# Nanobody substitutions against enterobactin synthase component D

This site on enterobactin synthase component D from *Pseudoduganella namucuonensis* poses a mixed chemical problem. Its helices and loops present aliphatic and aromatic side chains beside polar and charged ones, so a binder must cover greasy surface without stranding groups that need water or a hydrogen-bond partner. All structures and binding effects here are inferred by computation, not observed.

Target sequence: MDDSLASNIADTIIDQHERQLLAGPWRFSQGLSLVFSAKESFFKAAFPLVKRYFDFDGVRMVDIDYAAKRFSLRVAEPLAPELPRGRILTGSFQYDEKSVFTVLAQRPSLS

Starting nanobody (VHH): DVQLQASGGGSVQAGGSLRLSCVASQNTSSIIFWGWYRQVPGSQRERVALIFSGMISYAGSVEGRFTISRDNAKNSIYLQMNNLKPEDSAVYYCRARDYYDYWGQGTQVTVSS

Structure prediction before any mutation:
């Protein structure tokens, strides 16, 4: 994925704080792919608890540990009793030597 | 300038299937962001399915029932909608992004119980 194109469409997926988080050791397009995959994993895990629509802005990436291959998401709005605003959920990612895959550890509901 | 035309909507009974198509007027090989959104009057437009650089995301309410796909040779994306529910009734819009943001004019889907 081209970094210039990724930067142009990034506002669909991330806010300005998340964008600043992606100024790490990876290319911007790789970081954006990580956030997309992490939020998708959250959508799948959260849907059984959340009975309404929410989008990429319902959860925010707040930390990426590239060495440990972990990330943290913060719930950005009250989505369910189990998912109050401000709750932190952690996950992990993997990549291979030729390209970055994001494999998210789906966090089961904590009910 | 890319124009998107959505089609394939219609009326169907609950449990039925529809396939939406979205055709671009020009070559779209550079487009890495495609999507289907839906809107009911008086509500915000909601994400249904996206393709972003080969990765796919679905809204939770359609997971397992809807499938987005892309045919680059035909400059098209599709939404296969199975096991339709009355809650799926909406105008469905396709979206594409490169350096510009393109929207189709929408196609109506009506699911009766």
């Amino acid at each position: 994925m081209d970094d210039s194109l990724a930067s142009n469409i990034a506002d669909t997926i991330i806010d300005q704080h998340e964008r600043q988080l992606l100024a790490g050791p990876w290319r911007f397009s790789q970081g954006l792919s990580l956030v997309f995959s992490a939020k998708e994993s959250f959508f799948k895990a959260a849907f059984p608890l959340v009975k309404r629509y929410f989008d990429f802005d319902g959860v925010r990436m707040v930390d990426i540990d590239y060495a440990a291959k972990r990330f943290s998401l913060r719930v950005a709005e009250p989505l369910a009793p189990e998912l109050p605003r401000g709750r932190i959920l952690t996950g992990s990612f993997q990549y291979d030597e030729k390209s970055v895959f994001t494999v998210l550890a789906q966090r089961p509901s904590l009910s | 300038d890319v124009q998107l035309q959505a089609s394939g909507g219609g009326s169907v009974q609950a449990g039925g299937s529809l396939r939406l198509s979205c055709v671009a007027s020009q070559n779209t090989s550079s487009i890495i962001f495609w999507g289907w959104y839906r809107q009911v009057p008086g509500s915000q437009r909601e994400r249904v399915a996206l393709i972003f650089s080969g990765m796919i995301s679905y809204a939770g309410s359609v997971e397992g029932r809807f499938t987005i796909s892309r045919d680059n040779a035909k400059n098209s994306i599709y939404l296969q909608m199975n096991n339709l529910k009355p809650e799926d009734s909406a105008v469905y819009y396709c979206r594409a992004r490169d350096y510009y943001d393109y929207w189709g004019q929408g196609t109506q889907v009506t699911v009766s119980s």

Numbering is sequential along each chain rather than by an antibody scheme. Target residues are labelled as such, and all others belong to the binder. Each round modifies the parent sequence, the best design up to that point.

## Round 1: I32→V/S53→D

I32 in CDR1 rests against target M1, L5 and I9, and S53 in CDR2 meets target M1. With I32→V/S53→D, predicted binding gets better, and this becomes the parent sequence. V32 keeps target M1 and L5, while D53 stays against target M1. The contacts do not explain the gain.

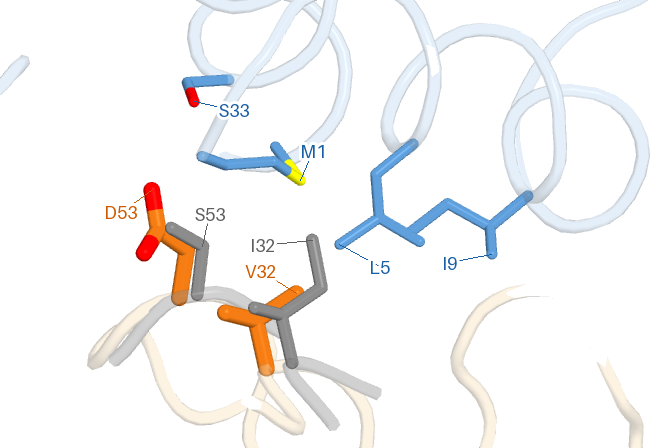
I32→V/S53→D near target M1, L5 and I9, with old side chains gray, new ones orange and target residues blue. The close-ups each come from a single predicted structure, whose polar contacts are dashed; only those that persist from model to model count as bonds in the text.

## Round 2: F52→M/Y58→N

In CDR2, F52 covers target M1, I9, I13, L32 and F36, while Y58 grazes target E40. Swap in F52→M/Y58→N and the nanobody ends up a stronger predicted binder, so both are kept. M52 covers the same patch apart from target M1, and N58 makes a backbone hydrogen bond to target E40. That bond, a better fit by flexible methionine, or both may contribute.

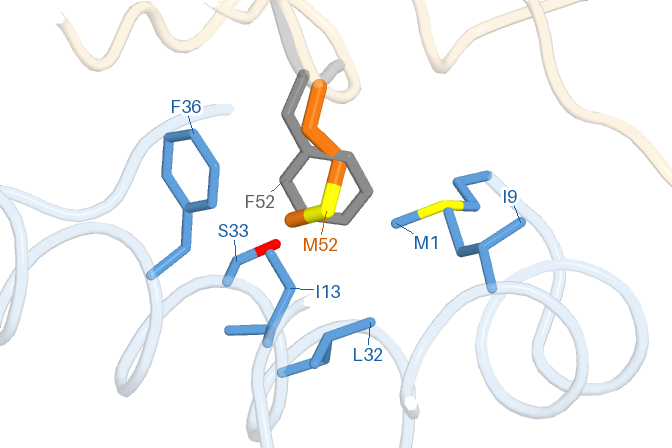
F52→M among target I9, I13, L32 and F36.

## Round 3: F33→N/R95→N

F33 in CDR1 lies on target I9 and T12, and R95 in CDR3 brushes target T12. Our model suggests that F33→N/R95→N severely hinders recognition, so the parent sequence stands. No reliable binding geometry emerges. Small, polar asparagine may cover target I9 poorly, though losing the arginine could also matter.

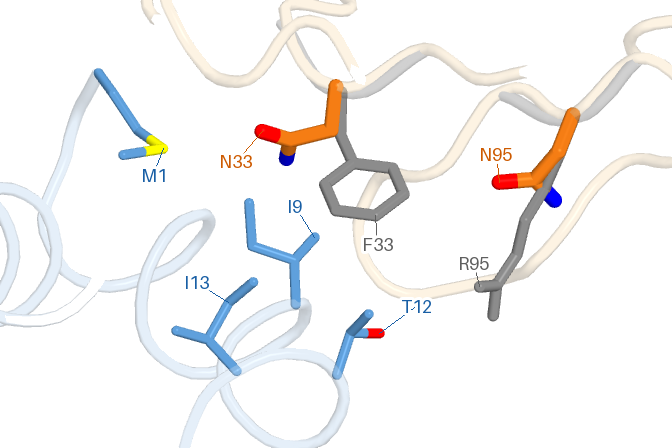
F33→N/R95→N laid onto the earlier pose, near target I9, T12 and I13.

## Round 4: D53→Y/D98→G

D53 touches target M1, and D98 in CDR3 skims target L5, N8 and I9. Following D53→Y/D98→G, the nanobody is expected to bind far less tightly, and the pair is dropped. It docks differently, with Y53 against target E40, F43 and K44 and hydrogen-bonded to that glutamate. The ring may not fit the original site, or glycine may loosen CDR3.

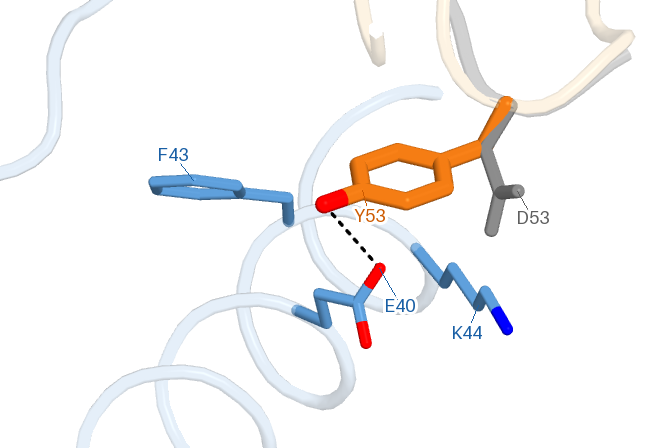
D53→Y near target E40, F43 and K44, with the old binder laid onto the new pose.

## Round 5: D53→L/R95→K

D53 sits against target M1, while R95 only just reaches target T12. The D53→L/R95→K form is predicted to grip far less tightly and is set aside. L53 contacts target M1 and L32, but K95 finds no steady partner. R47 loses its packing with target D55, and S57 and N58 lose contacts with target E40, suggesting a disturbance that spreads across the interface.

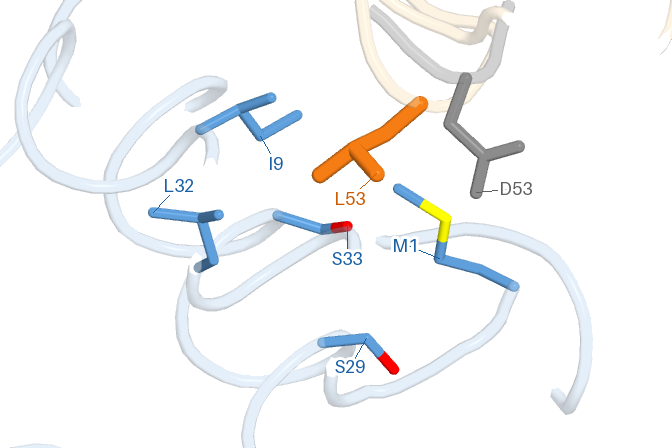
D53→L near target M1 and L32.

## Round 6: L50→Q/S57→Y

In CDR2, L50 leans on target F56, while S57 touches target F36 and hydrogen-bonds to target E40. When it comes to L50→Q/S57→Y, computed binding gets much worse, and neither is kept. The binder's placement is uncertain. Glutamine may suit the aromatic neighbour poorly, and tyrosine may crowd the space that serine occupies.

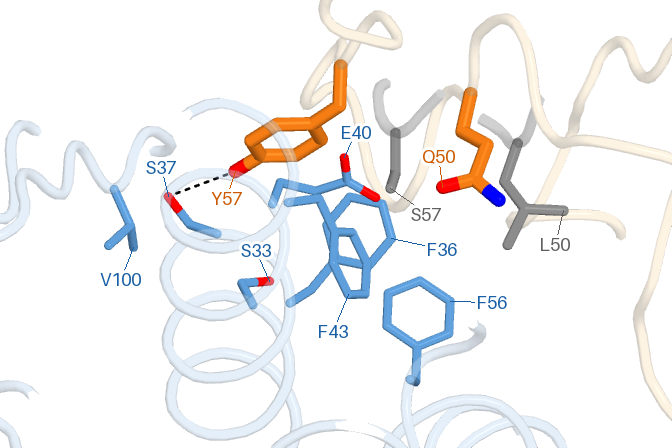
L50→Q/S57→Y near target F36, E40 and F56.

## Round 7: D53→W/N58→T

D53 contacts target M1, and N58 has its backbone hydrogen bond to target E40. Put in D53→W/N58→T and the result is a far weaker predicted binder, leaving the parent sequence unchanged. There is no dependable pose to inspect. Together with the tyrosine and leucine variants, this hints that position 53 disfavors hydrophobic bulk, although each comes with another substitution.

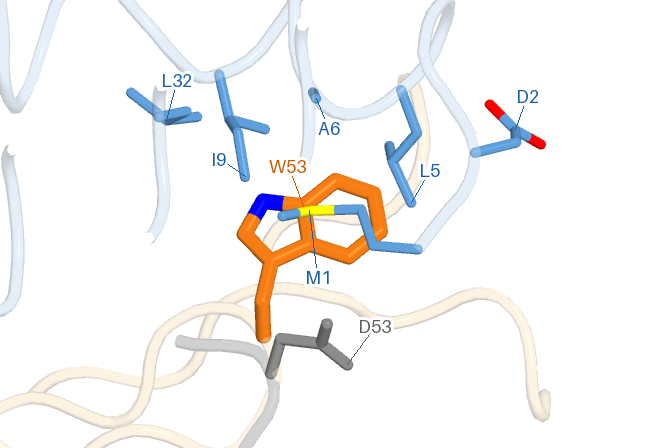
D53→W laid onto the earlier pose, near target M1, L5 and L32.

## Round 8: L50→F/S57→P

L50 meets target F56, and S57 lies against target F36 and E40. Modelling suggests that L50→F/S57→P greatly impairs recognition, so the pair is discarded. The bound arrangement is unresolved. Proline removes a hydroxyl and constrains the backbone, while phenylalanine may be too large for position 50.

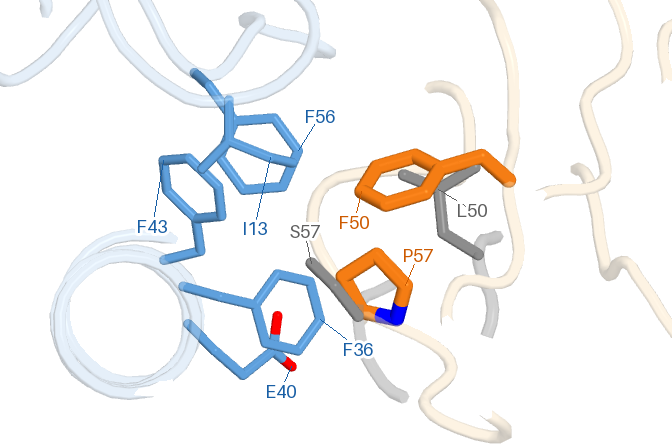
L50→F/S57→P near target F36, E40 and F56.

## Round 9: F33→L/R97→H

F33 covers target I9 and T12. R97 in CDR3 touches target I9, forms a salt bridge with target D11, and hydrogen-bonds to target T12 and the backbone of target N8. After F33→L/R97→H, the nanobody is expected to bind more tightly, and it becomes the parent sequence.

L33 retains the phenylalanine's partners, while H97 keeps only target I9. V32 now reaches target I9 and R95 hydrogen-bonds to target T12, although some contacts with target E40 and K44 disappear. The smaller side chains may let their neighbours settle against the helix, outweighing the lost polar bonds.

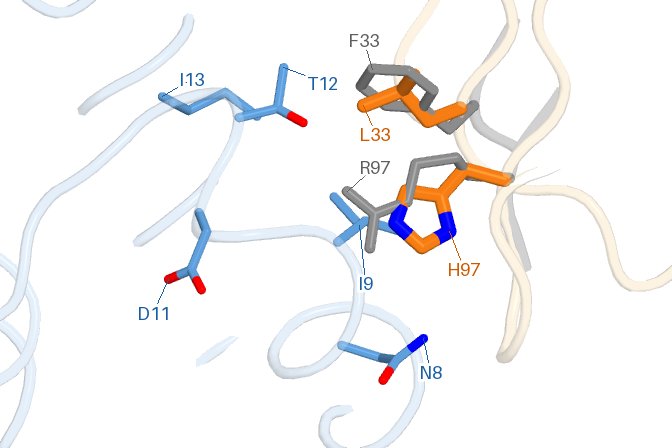
F33→L/R97→H near target N8, I9, D11 and T12.

## Round 10: L33→Y/M55→V

L33 rests on target I9 and T12, and M55 in CDR2 on target S33 and F36. The L33→Y/M55→V form has a far weaker computed grip and is not retained. It cannot be placed reliably. Tyrosine may push a hydroxyl into nonpolar surroundings, and valine may lack methionine's reach.

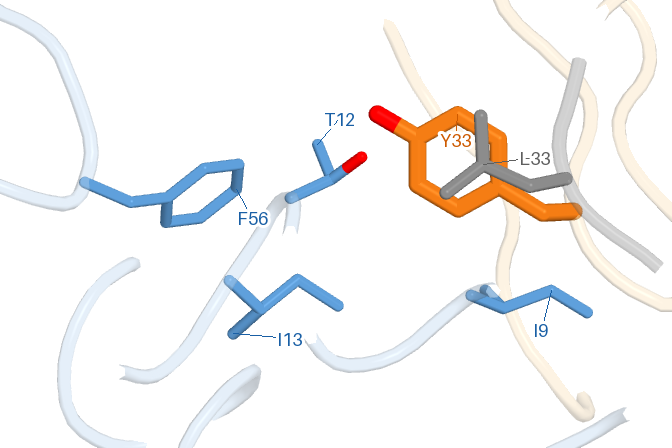
L33→Y near target I9, T12 and I13.

## Round 11: S30→N/L33→E

S30 in CDR1 grazes target L5, while L33 covers target I9 and T12. With S30→N/L33→E, predicted binding gets much worse, so the parent sequence stays. No trustworthy pose results, but burying a carboxylate against target I9 is a plausible cost.

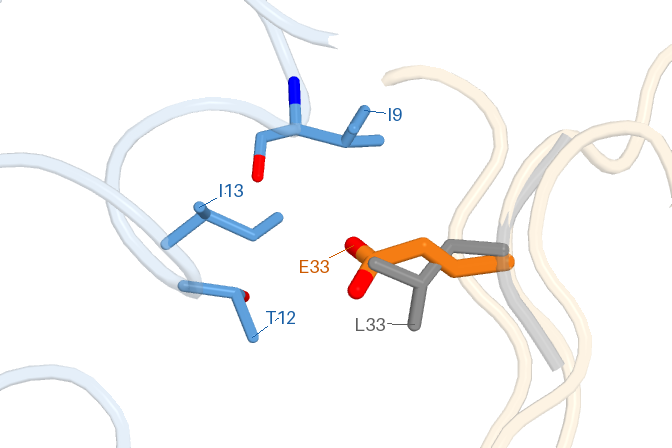
L33→E laid onto the earlier pose, near target I9, T12 and I13.

## Round 12: S30→A/Y99→R

S30 brushes target L5, while Y99 in CDR3 lies on target S4 and L5 and makes a backbone hydrogen bond to target N8. Swap in S30→A/Y99→R and the nanobody is predicted to bind much like the parent sequence, which remains in place. A30 stays peripheral, R99 merely skims target N8, and D98 loses its backbone bond to that residue. The contacts do not explain why these losses cost so little.

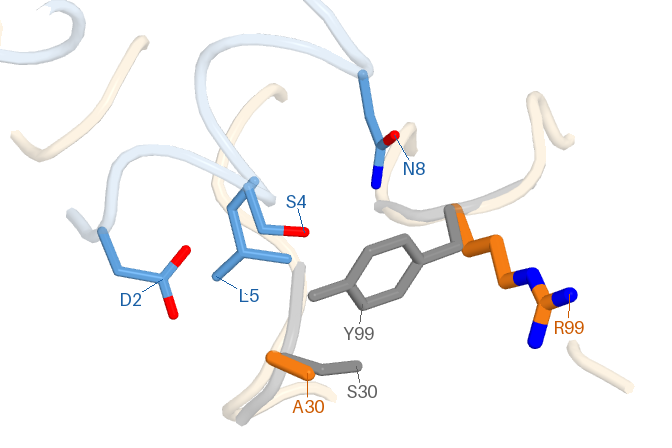
S30→A/Y99→R near target S4, L5 and N8.

## Round 13: S57→T/Y99→S

S57 engages target F36 and E40, and Y99 engages target S4, L5 and N8. Our model suggests that S57→T/Y99→S hinders recognition, and the pair is dropped. T57 keeps serine's contacts and adds packing against target E40. S99 hydrogen-bonds to target N8, but the ring's packing and the D98 backbone bond are gone. Since round 12 tolerates similar losses, threonine's extra methyl may contribute to the decline.

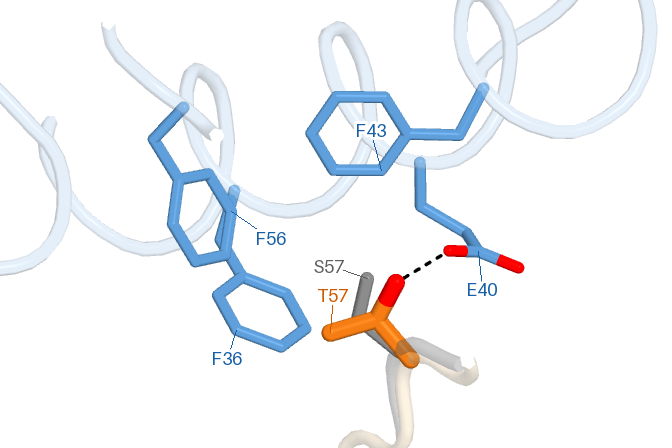
S57→T near target F36 and E40.

## Round 14: S30→T/S57→H

S30 lightly touches target L5, while S57 meets target F36 and hydrogen-bonds to target E40. Following S30→T/S57→H, binding is expected to be far looser, so neither is carried forward. T30 remains marginal. H57 keeps the hydrogen bond and also reaches target F43 and F56, while R47 loses packing against target Y53. The ring may gain its contacts by displacing a neighbour.

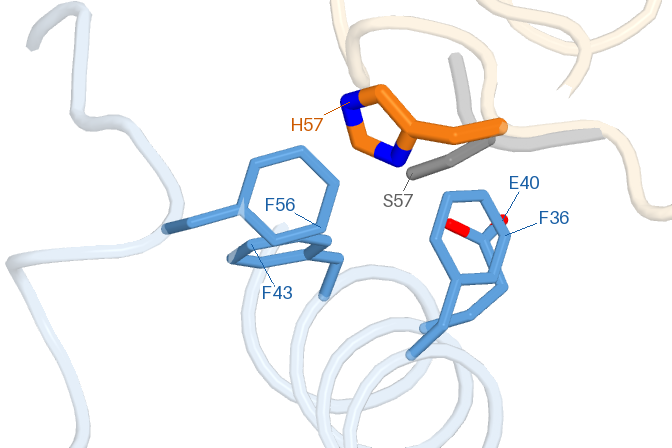
S57→H among target F36, E40, F43 and F56.

## Round 15: M52→L/H97→W

In the current parent sequence, M52 spans target M1, I9, I13, L32 and F36, and H97 touches target I9. The M52→L/H97→W form grips far less tightly in the model and is set aside. L52 keeps only target M1 and F36, and W97 gains no partner. Despite added CDR2 contacts with target F36 and E40, CDR3 loses hydrogen bonds to target N8 and T12. Leucine may fall short of the patch, and tryptophan may push CDR3 aside.

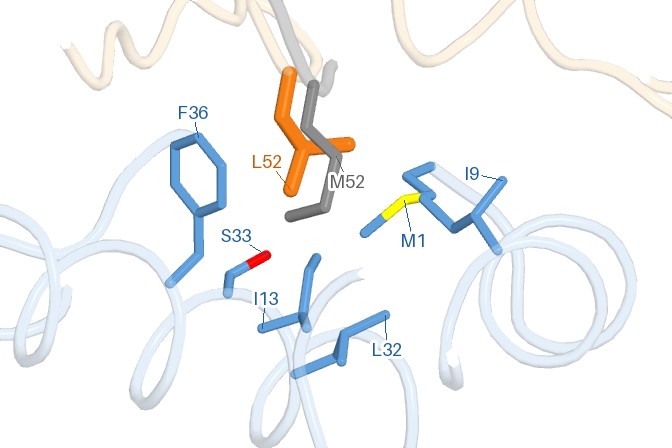
M52→L among target M1, I9, I13, L32 and F36.

## Round 16: L33→R/Y100→V

L33 contacts target I9 and T12, and Y100 in CDR3 grazes target N8. As for L33→R/Y100→V, modelled binding gets much worse, and the parent sequence stands. No convincing pose appears. Arginine probably suits the nonpolar surface poorly, though Y100 might also support the loop's shape.

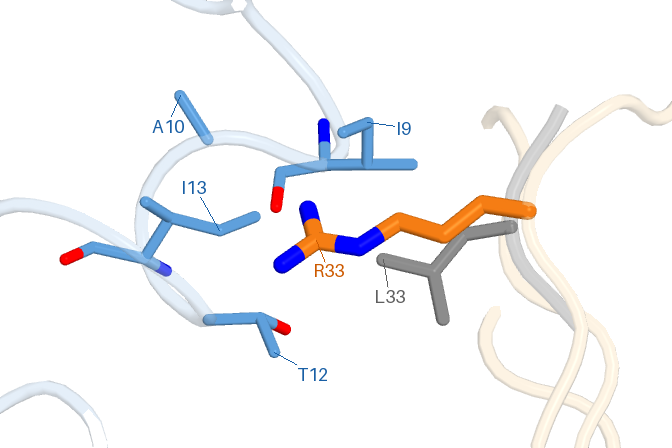
L33→R laid onto the earlier pose, near target I9, T12 and I13.

## I32→V/F33→L/F52→M/S53→D/Y58→N/R97→H

The best design combines rounds 1, 2 and 9. It is predicted to bind far better than the starting nanobody, with a confidently modelled interface.

Final sequence: DVQLQASGGGSVQAGGSLRLSCVASQNTSSIVLWGWYRQVPGSQRERVALIMDGMISNAGSVEGRFTISRDNAKNSIYLQMNNLKPEDSAVYYCRAHDYYDYWGQGTQVTVSS

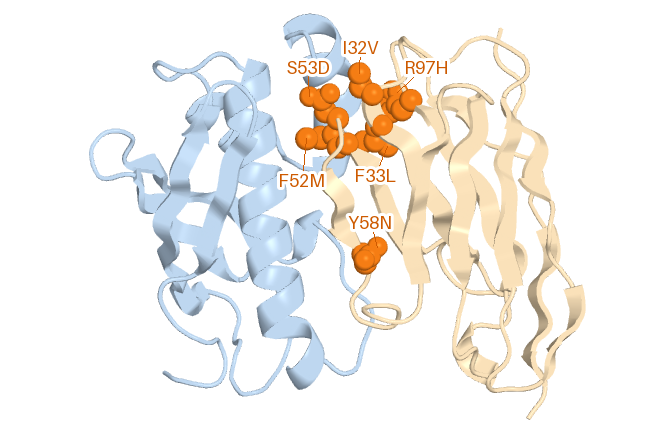
The whole final complex, with the target pale blue, the binder pale orange and side chains that differ from the start as orange spheres.

Because every round pairs its substitutions, preferences at single positions remain inferences. The predictions favor moderately sized nonpolar side chains at the core: V32 and L33 around target I9, flexible M52 reaching target I13, L32 and F36, M55 on target F36, and L50 on target F56.

Around that core, they favor compact polar residues, with D53 hydrogen-bonding to the backbone of target M1, S57 bonding to target E40, and H97 resting on target I9. Framework R47 supplies a salt bridge to target D55, R95 bonds to target T12, and D98 and Y99 make backbone bonds to target N8.

Positions 30 and 99 appear to allow some variation. The predictions argue against polar or charged groups at 33, hydrophobic bulk at 53, and replacing the small serine at 57, even when a larger residue touches more of the target.